The target is the quinol monooxygenase YgiN from Nocardioidaceae.

Target sequence: MINVTAAITVKPGQGPALEAAFAAARPDTLQEPGCLRYDLQRVRRSDDRYLVLETWASPAALKEHGSTERFADFGKALSEIVAGAPDVTVYEPVGEQVALG

Starting nanobody, numbered sequentially along the chain: QVQLVETGGGLVQAGGSLRLSCATSGFTLGFFNMGWYRQAPGKERELVASISYAGLIDYADSVKGRFTISRDNAKNTISLEMNSLKPDDTAVYYCNIVVPSKRYKENWGQGTQVTVSS

Folding the sequences together gives this model.
């Protein structure tokens, strides 16, 4: 099990566009093999800073996710609205973890 | 408009090294899986190294241990460091997005020639 965070800053006024693009991509992404979490967060008291929280069953599942046409379409849509490159980090668990469902 | 510009090729002796660079524009690099492909005369273009948007790296067996792919999303650049070069590495090298749909791979650059003499 691996976690991923993607920190995204959007151009002024583009928060709703990011939220809409994510909402459109989320249902089918959750159906991808090995997707365990795919959630959008907005930084508290911010109108332009977001974090995507992802959990994947394996590195292979994450690799397959990045290779989908849906993900490429999402990336193209976001290219017009982000202020810069996303900051993506991949994590390995350390020690005991809370059981998720 | 998507553009991919490959540089850094040249003529080197076997055992030598080269560093290829790919300048990208027209998209936000950090959202895409990227790869280096090569095409020798009379052969199909083959993927030799890939780096995912999340930093996961894969190599073709023929280059594993000798080639290193990297990305710099802030500079819109993908690089390929090639060491211990062999004559069989002679090809035109291209960078592109790694995705099944050709829709995102219609904009191949001119490539950069790598020639390895024995």
């Amino acid at each position: 099990m691996i976690n991923v965070t993607a920190a995204i800053t959007v151009k002024p006024g583009q928060g709703p566009a990011l939220e809409a693009a994510f909402a459109a991509a989320r249902p089918d992404t959750l159906q991808e093999p090995g997707c365990l979490r795919y959630d959008l967060q907005r930084v508290r008291r911010s109108d332009d800073r977001y974090l995507v929280l992802e959990t994947w069953a394996s590195p292979a599942a994450l690799k397959e996710h990045g290779s989908t046409e849906r993900f490429a379409d999402f990336g193209k849509a976001l290219s017009e609205i982000v202020a810069g490159a996303p900051d993506v980090t991949v994590y390995e668990p350390v020690g005991e973890q809370v059981a998720l469902g | 408009q998507v553009q991919l510009v490959e540089t850094g090729g040249g003529l080197v002796q076997a055992g030598g090294s080269l560093r290829l660079s790919c300048a990208t524009s027209g998209f936000t690099l950090g959202f895409f899986n990227m790869g280096w492909y090569r095409q020798a005369p009379g052969k199909e273009r083959e993927l030799v190294a890939s780096i995912s948007y999340a930093g996961l790296i894969d190599y073709a067996d023929s280059v594993k241990g000798r080639f290193t792919i990297s990305r710099d999303n802030a500079k819109n650049t993908i690089s390929l460091e090639m060491n211990s070069l062999k004559p069989d590495d002679t090809a035109v090298y291209y960078c592109n997005i790694v995705v099944p749909s050709k829709r995102y791979k219609e904009n191949w650059g001119q490539g950069t020639q790598v020639t390895v003499s024995s």

All structures and binding outcomes here are computed predictions, with no experiments behind them.

## Round 1: V99N

The nanobody's Val99, in CDR3, only grazed target Ser67, Thr68, Glu69 and Ala72. Replacing it with asparagine was predicted to be harmful, so the start remained the working design. Asn99 rested against Ser67, but hydrogen bonds from binder Thr28, Asn33 and Tyr53 vanished, suggesting that the interface had shifted.

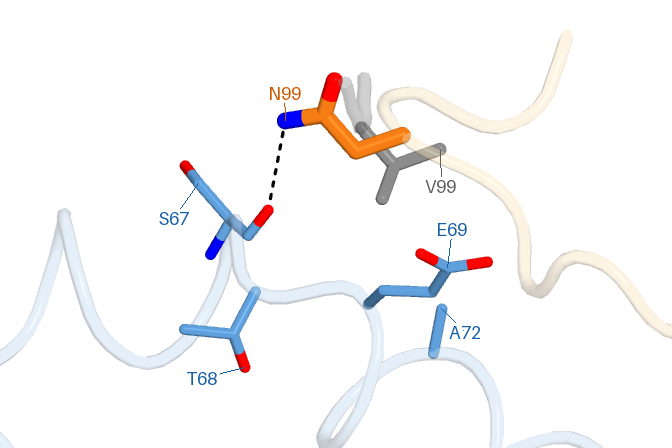
V99N near target Ser67, Thr68, Glu69 and Ala72, with the old side chain gray, the new one orange and target residues blue. These views use one predicted model apiece and draw its polar contacts as dashes; the discussion ignores those that don't recur across predictions.

## Round 2: Y53L

Tyr53 in CDR2 hydrogen-bonded to target Glu54 and lay against Leu62, His65, Gly66, Phe71 and Val88. Leucine came out as harmful in the prediction and was dropped. It reached only Phe71, probably because it lacks the ring's length and breadth, and it has no hydroxyl to offer Glu54.

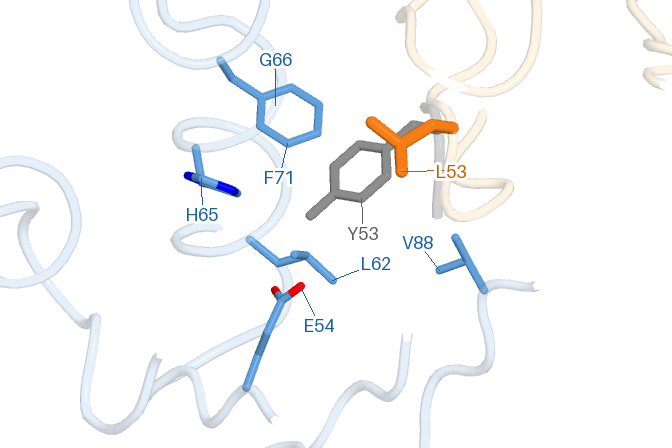
Y53L with target Glu54, Leu62, His65, Phe71 and Val88.

## Round 3: F32Y, D58E, S101A

Phe32 in CDR1 covered target Ala72 and Gly75, Asp58 in CDR2 formed a salt bridge with Lys63, and Ser101 in CDR3 hydrogen-bonded to Glu69. The combination was predicted to be very harmful and was discarded. No reliable binding pose emerged, so none of these modest changes could be singled out.

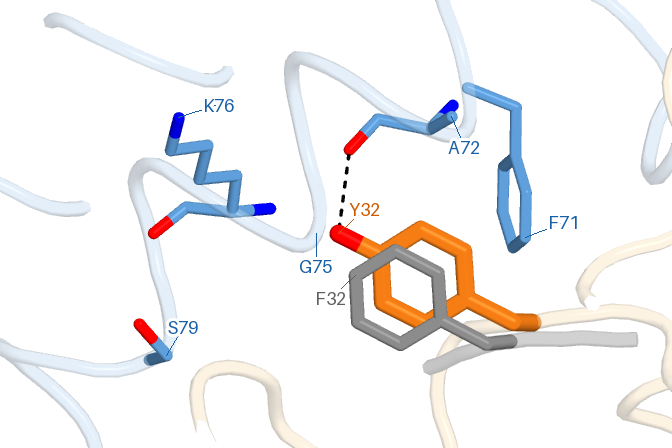
F32Y near target Phe71, Ala72, Gly75 and Lys76.

## Round 4: G30V

Gly30 in CDR1 just brushed target Pro86. The prediction for valine was harmful, and glycine stayed. Val30 added contact with Ala85 and Pro86, so the contacts do not explain the result. A branched residue may strain a loop that relies on glycine's flexibility.

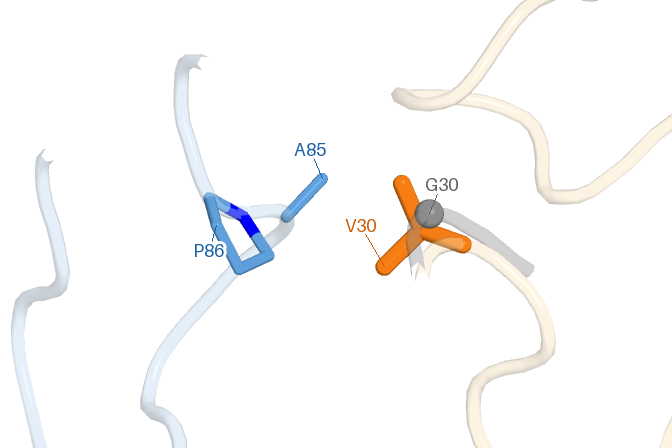
G30V beside target Ala85 and Pro86.

## Round 5: F27S, F32L, Y53R

Phe27 in CDR1 hardly met target Ser79, while Phe32 covered Ala72 and Gly75 and Tyr53 occupied the patch around Phe71. Removing all three rings was predicted to be very harmful, and the mutations were dropped. The pose became uncertain. Placing arginine's charge in a largely nonpolar site is one possible cause.

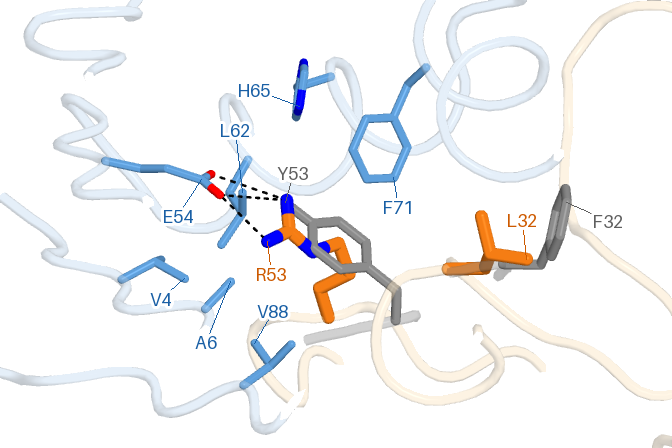
Y53R and F32L with target Glu54, Leu62, His65, Phe71 and Val88.

## Round 6: F31Q, F32D, R103S

Phe31 in CDR1 nestled against target Gly75, Leu78, Val82 and Pro86, next to Phe32 on Ala72 and Gly75. Arg103 in CDR3 formed salt bridges with Glu69 and Asp73. This set, predicted to be very harmful, was not kept. It gave no dependable pose, plausibly because it sacrificed hydrophobic cover and charge pairing together.

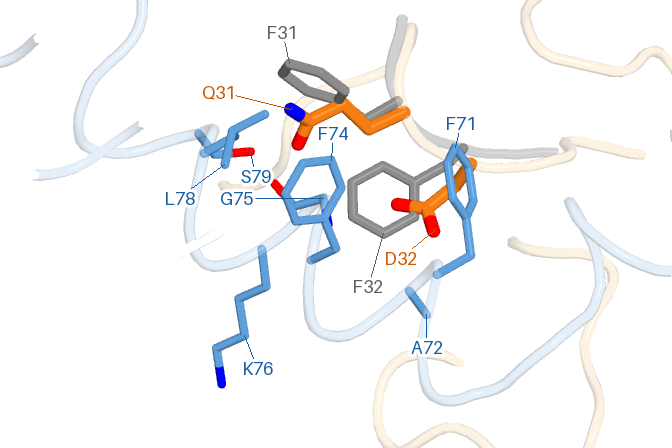
F31Q and F32D, overlaid on the earlier pose, near target Ala72, Gly75 and Leu78.

## Round 7: F31V, V99S, K102A

Phe31 sat in the target's Leu78 patch, Val99 skimmed Ser67 through Glu69 and Ala72, and Lys102 in CDR3 had no lasting contact. Together the mutations were predicted to be helpful, and this became the working design.

Val31 retained Gly75, Leu78 and Pro86 and traded Val82 for Ser79. Ser99 only grazed Ala72, and Ala102 stayed clear. Binder Thr28 gained a hydrogen bond to the Ser79 backbone in place of an earlier one to that residue, and it reached Val82, while framework Asn73 met target Ala85. The nanobody may have settled differently, but no single mutation can take the credit.

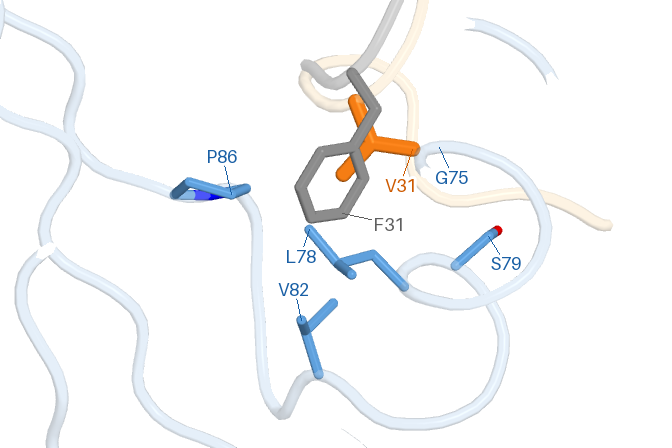
F31V among target Gly75, Leu78, Ser79, Val82 and Pro86.

## Round 8: T28Y

Thr28 in CDR1 hydrogen-bonded to target Ser79 and fitted against Val82 and Ala85. Tyrosine was predicted to be very harmful, so threonine stayed. Tyr28 kept its own backbone hydrogen bond but lost the one to Ser79's backbone, and it touched Gly84 instead of Ala85. Binder Val31 and Asn73 also lost contacts, suggesting that the ring pushed this edge of the interface apart.

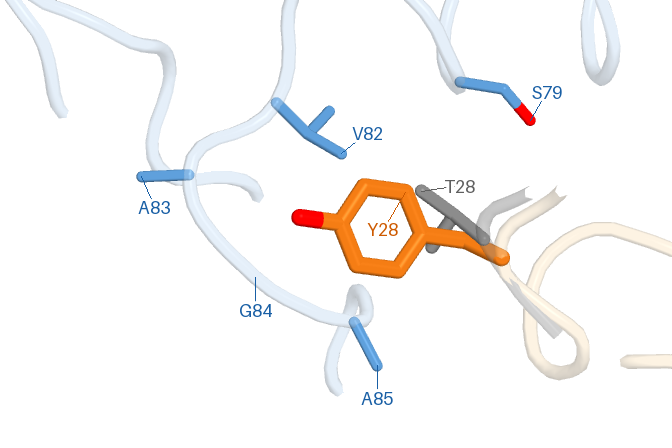
T28Y near target Ser79, Val82, Gly84 and Ala85.

## Round 9: F27I, D58Y, R103L

Phe27 lightly touched target Ser79, Asp58 paired with Lys63, and Arg103 paired with Glu69 and Asp73. The predicted effect was very harmful, leaving the working design unchanged. No convincing pose was found, perhaps because neither tyrosine nor leucine could sustain the salt bridges.

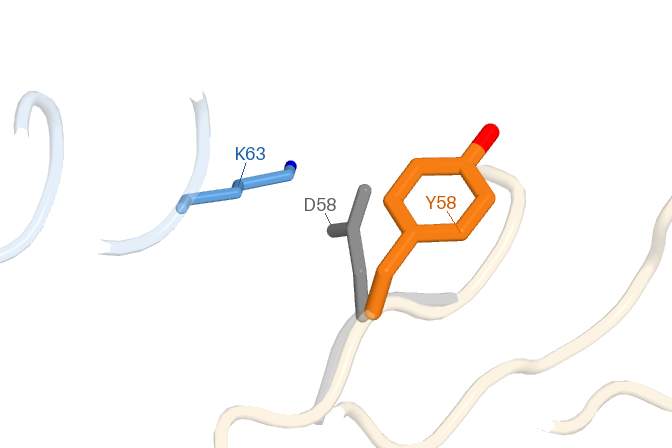
D58Y, overlaid on the earlier pose, beside target Lys63.

## Round 10: Y53G, D58Y, S99R

Tyr53 contacted target Glu54, His65, Phe71 and Val88, Asp58 held Lys63, and Ser99 grazed Ala72. These mutations were predicted to be very harmful and were set aside. The model could not place the nanobody reliably. Glycine would leave the tyrosine's site empty, though the lost charge or bulky arginine could also matter.

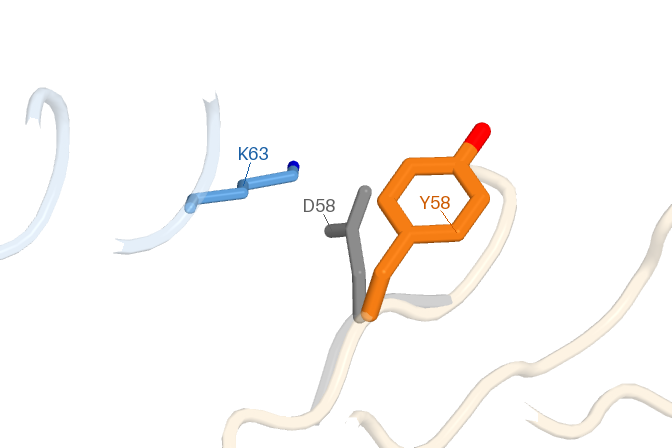
D58Y and target Lys63, shown on the earlier pose.

## Round 11: F32Q, A54M, D58Q

Phe32 now lay on target Gly75 and Lys76, CDR2's Ala54 barely reached Leu62, Val88 and Val90, and Asp58 paired with Lys63. The trio was predicted to be very harmful and went no further. Without a trustworthy pose, methionine's effect could not be separated from the loss of the ring and the charge.

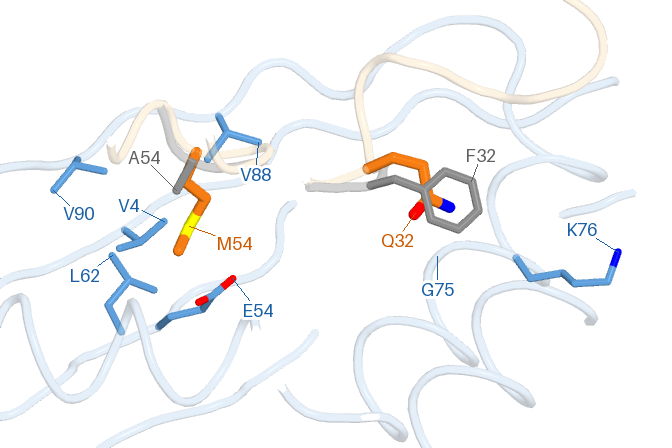
A54M and F32Q, overlaid on the earlier pose, near target Leu62, Gly75, Lys76, Val88 and Val90.

## Round 12: Y53P, S101I, Y104T

Tyr53 filled the target's Phe71 patch and Ser101 touched Glu69. Tyr104 in CDR3 lay along Ala72, Asp73 and Lys76, hydrogen-bonding to Asp73. The variant was rejected after a very harmful prediction. Its pose was unresolved, possibly because two broad aromatic contacts went at once.

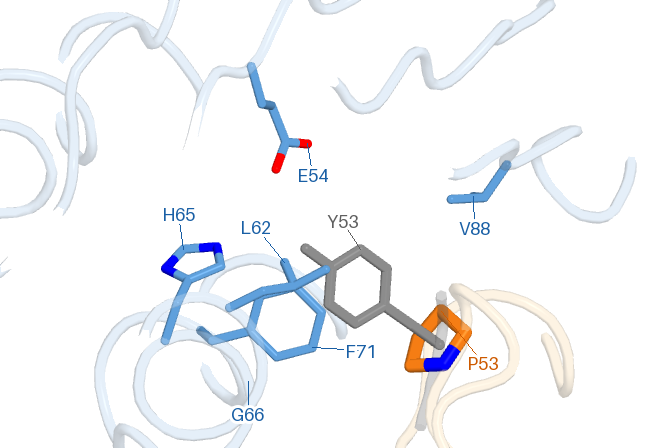
Y53P, overlaid on the earlier pose, with target Glu54, His65, Phe71 and Val88.

## Round 13: L56A, S99G, S101N

Leu56 in CDR2 leaned on target Leu62 and Lys63, Ser99 grazed Ala72, and Ser101 touched Glu69. Predicted to be harmful, these mutations were left behind. Ala56 and Gly99 made no steady contact, and Asn101 scarcely reached Glu69. Binder Tyr53 and Pro100 lost contacts too, so both loops probably sat more loosely.

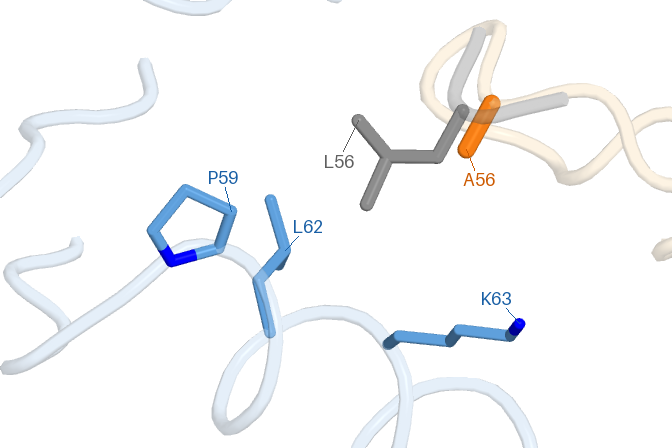
L56A near target Pro59, Leu62 and Lys63.

## Round 14: T28L, D58Y, Y104R

Thr28 hydrogen-bonded to target Ser79, Asp58 paired with Lys63, and Tyr104 bonded to Asp73 while covering Ala72 and Lys76. Changing them together was predicted to be very harmful, and the working design stood. No credible pose remained, perhaps because polar contacts in all three loops were disturbed.

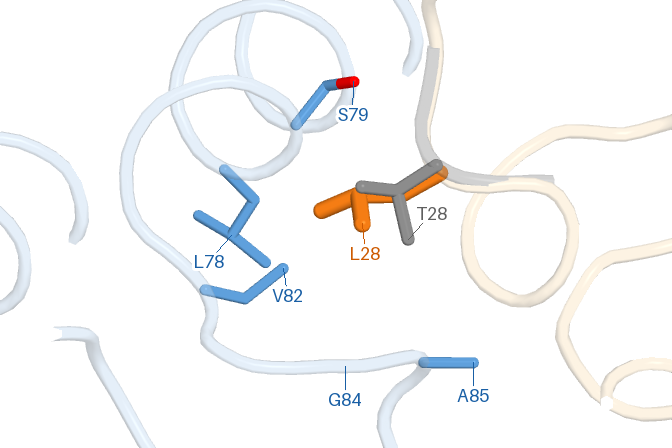
T28L, overlaid on the earlier pose, near target Ser79, Val82 and Ala85.

## Round 15: F27T, V31K, L56Q

Phe27 skimmed target Ser79, Val31 touched Gly75, Leu78, Ser79 and Pro86, and Leu56 rested on Leu62 and Lys63. The polar replacements were predicted to be very harmful and were abandoned. The pose was again uncertain. Burying lysine beside Leu78 could be costly, though it was not tested alone.

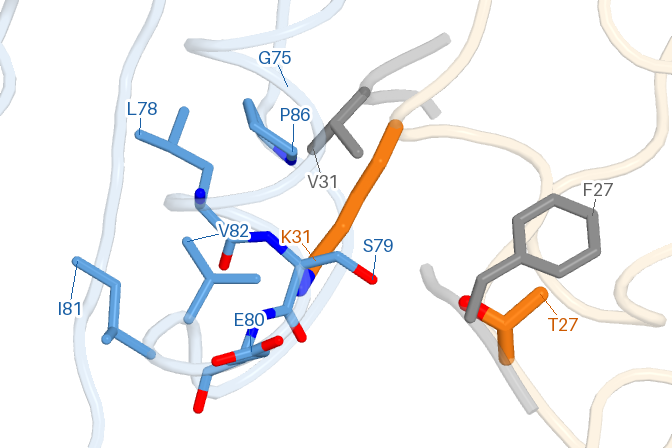
V31K and F27T, overlaid on the earlier pose, near target Gly75, Leu78, Ser79 and Pro86.

## Round 16: P100H

Pro100 in CDR3 sat against target Ser67, Thr68 and Glu69. Histidine was predicted to be helpful and joined the working design. His100 hydrogen-bonded to Glu64 and made a backbone-to-backbone hydrogen bond with Ser67. Proline has neither a polar side chain nor a backbone NH, so these bonds likely explain the gain, despite some lost contacts with Ser79 and Lys63.

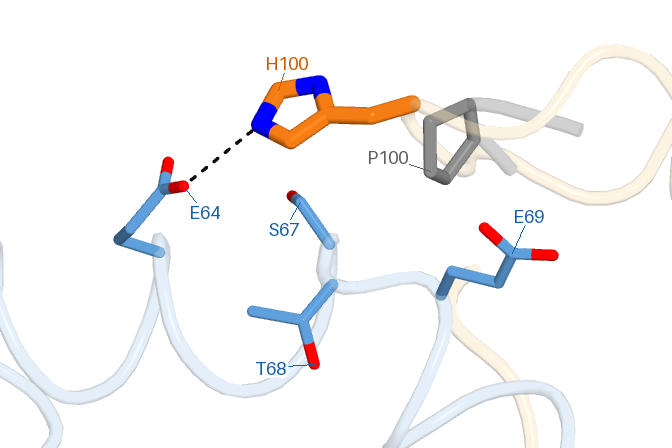
P100H with target Glu64, Ser67, Thr68 and Glu69.

## Round 17: F27V, V31F, A54Y

Phe27 grazed target Ser79, Val31 touched Gly75, Leu78 and Pro86, and Ala54 fell just short of Leu62, Val88 and Val90. The prediction was helpful, and all three were carried forward.

Tyr54 covered those three nonpolar residues, the restored Phe31 regained Val82, and Val27 only brushed Lys76 and Ser79. Binder Ser101 and Tyr104 gained hydrogen bonds, while Tyr53 gave up Glu54 and Leu62. Fuller hydrophobic packing is a likely reason, although no mutation was isolated.

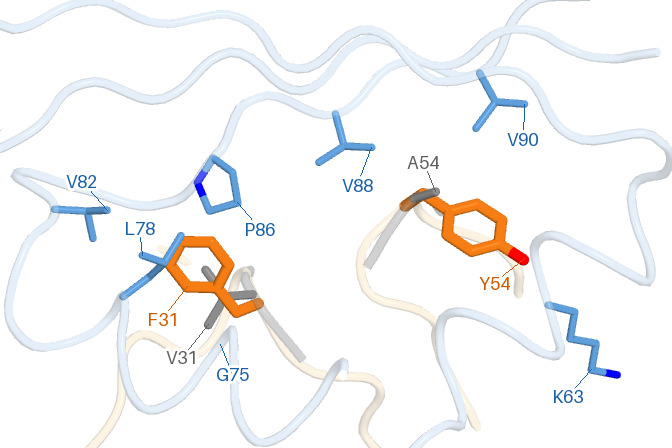
V31F and A54Y with target Gly75, Leu78, Val82, Pro86, Val88 and Val90.

## What the predictions favor

The round 17 design was the best overall, with a confidently modelled interface and far better predicted binding than the start. It carried F27V, A54Y, V99S, P100H and K102A.

Final sequence: QVQLVETGGGLVQAGGSLRLSCATSGVTLGFFNMGWYRQAPGKERELVASISYYGLIDYADSVKGRFTISRDNAKNTISLEMNSLKPDDTAVYYCNIVSHSARYKENWGQGTQVTVSS

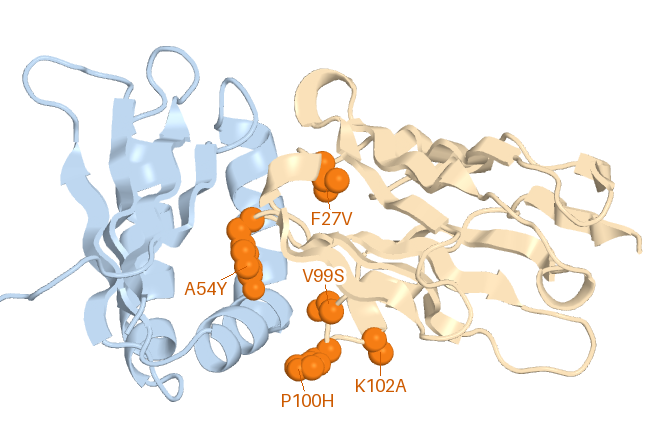
The final complex, with the target pale blue, the binder pale orange and side chains that differ from the start as orange spheres.

The predictions favored aromatic cover for the target's nonpolar surface. Binder Tyr53 lay on Phe71 and Val88, Tyr54 on Leu62, Val88 and Val90, and Phe32 on Ala72, Gly75 and Lys76. Position 31 suited a hydrophobic residue against Leu78 and Pro86, with both valine and phenylalanine appearing in improved designs.

Around that core, they favored matched polar partners. Binder Asp58 paired with Lys63, and Arg103 with Glu69 and Asp73. Hydrogen bonds linked His100 to Glu64 and Ser67, Ser101 to Glu69, Tyr104 to Asp73, and Asn33 and Ser99 to the backbone at Gly66 and Ser67. Compact Thr28 fitted beside Ser79.

The clearest things to avoid were tyrosine at 28, valine at 30, leucine at 53 and asparagine at 99, each predicted to be harmful alone. Removing the salt bridges, replacing Phe32 or making position 31 polar also looked unfavorable, but that evidence came only from combined mutations.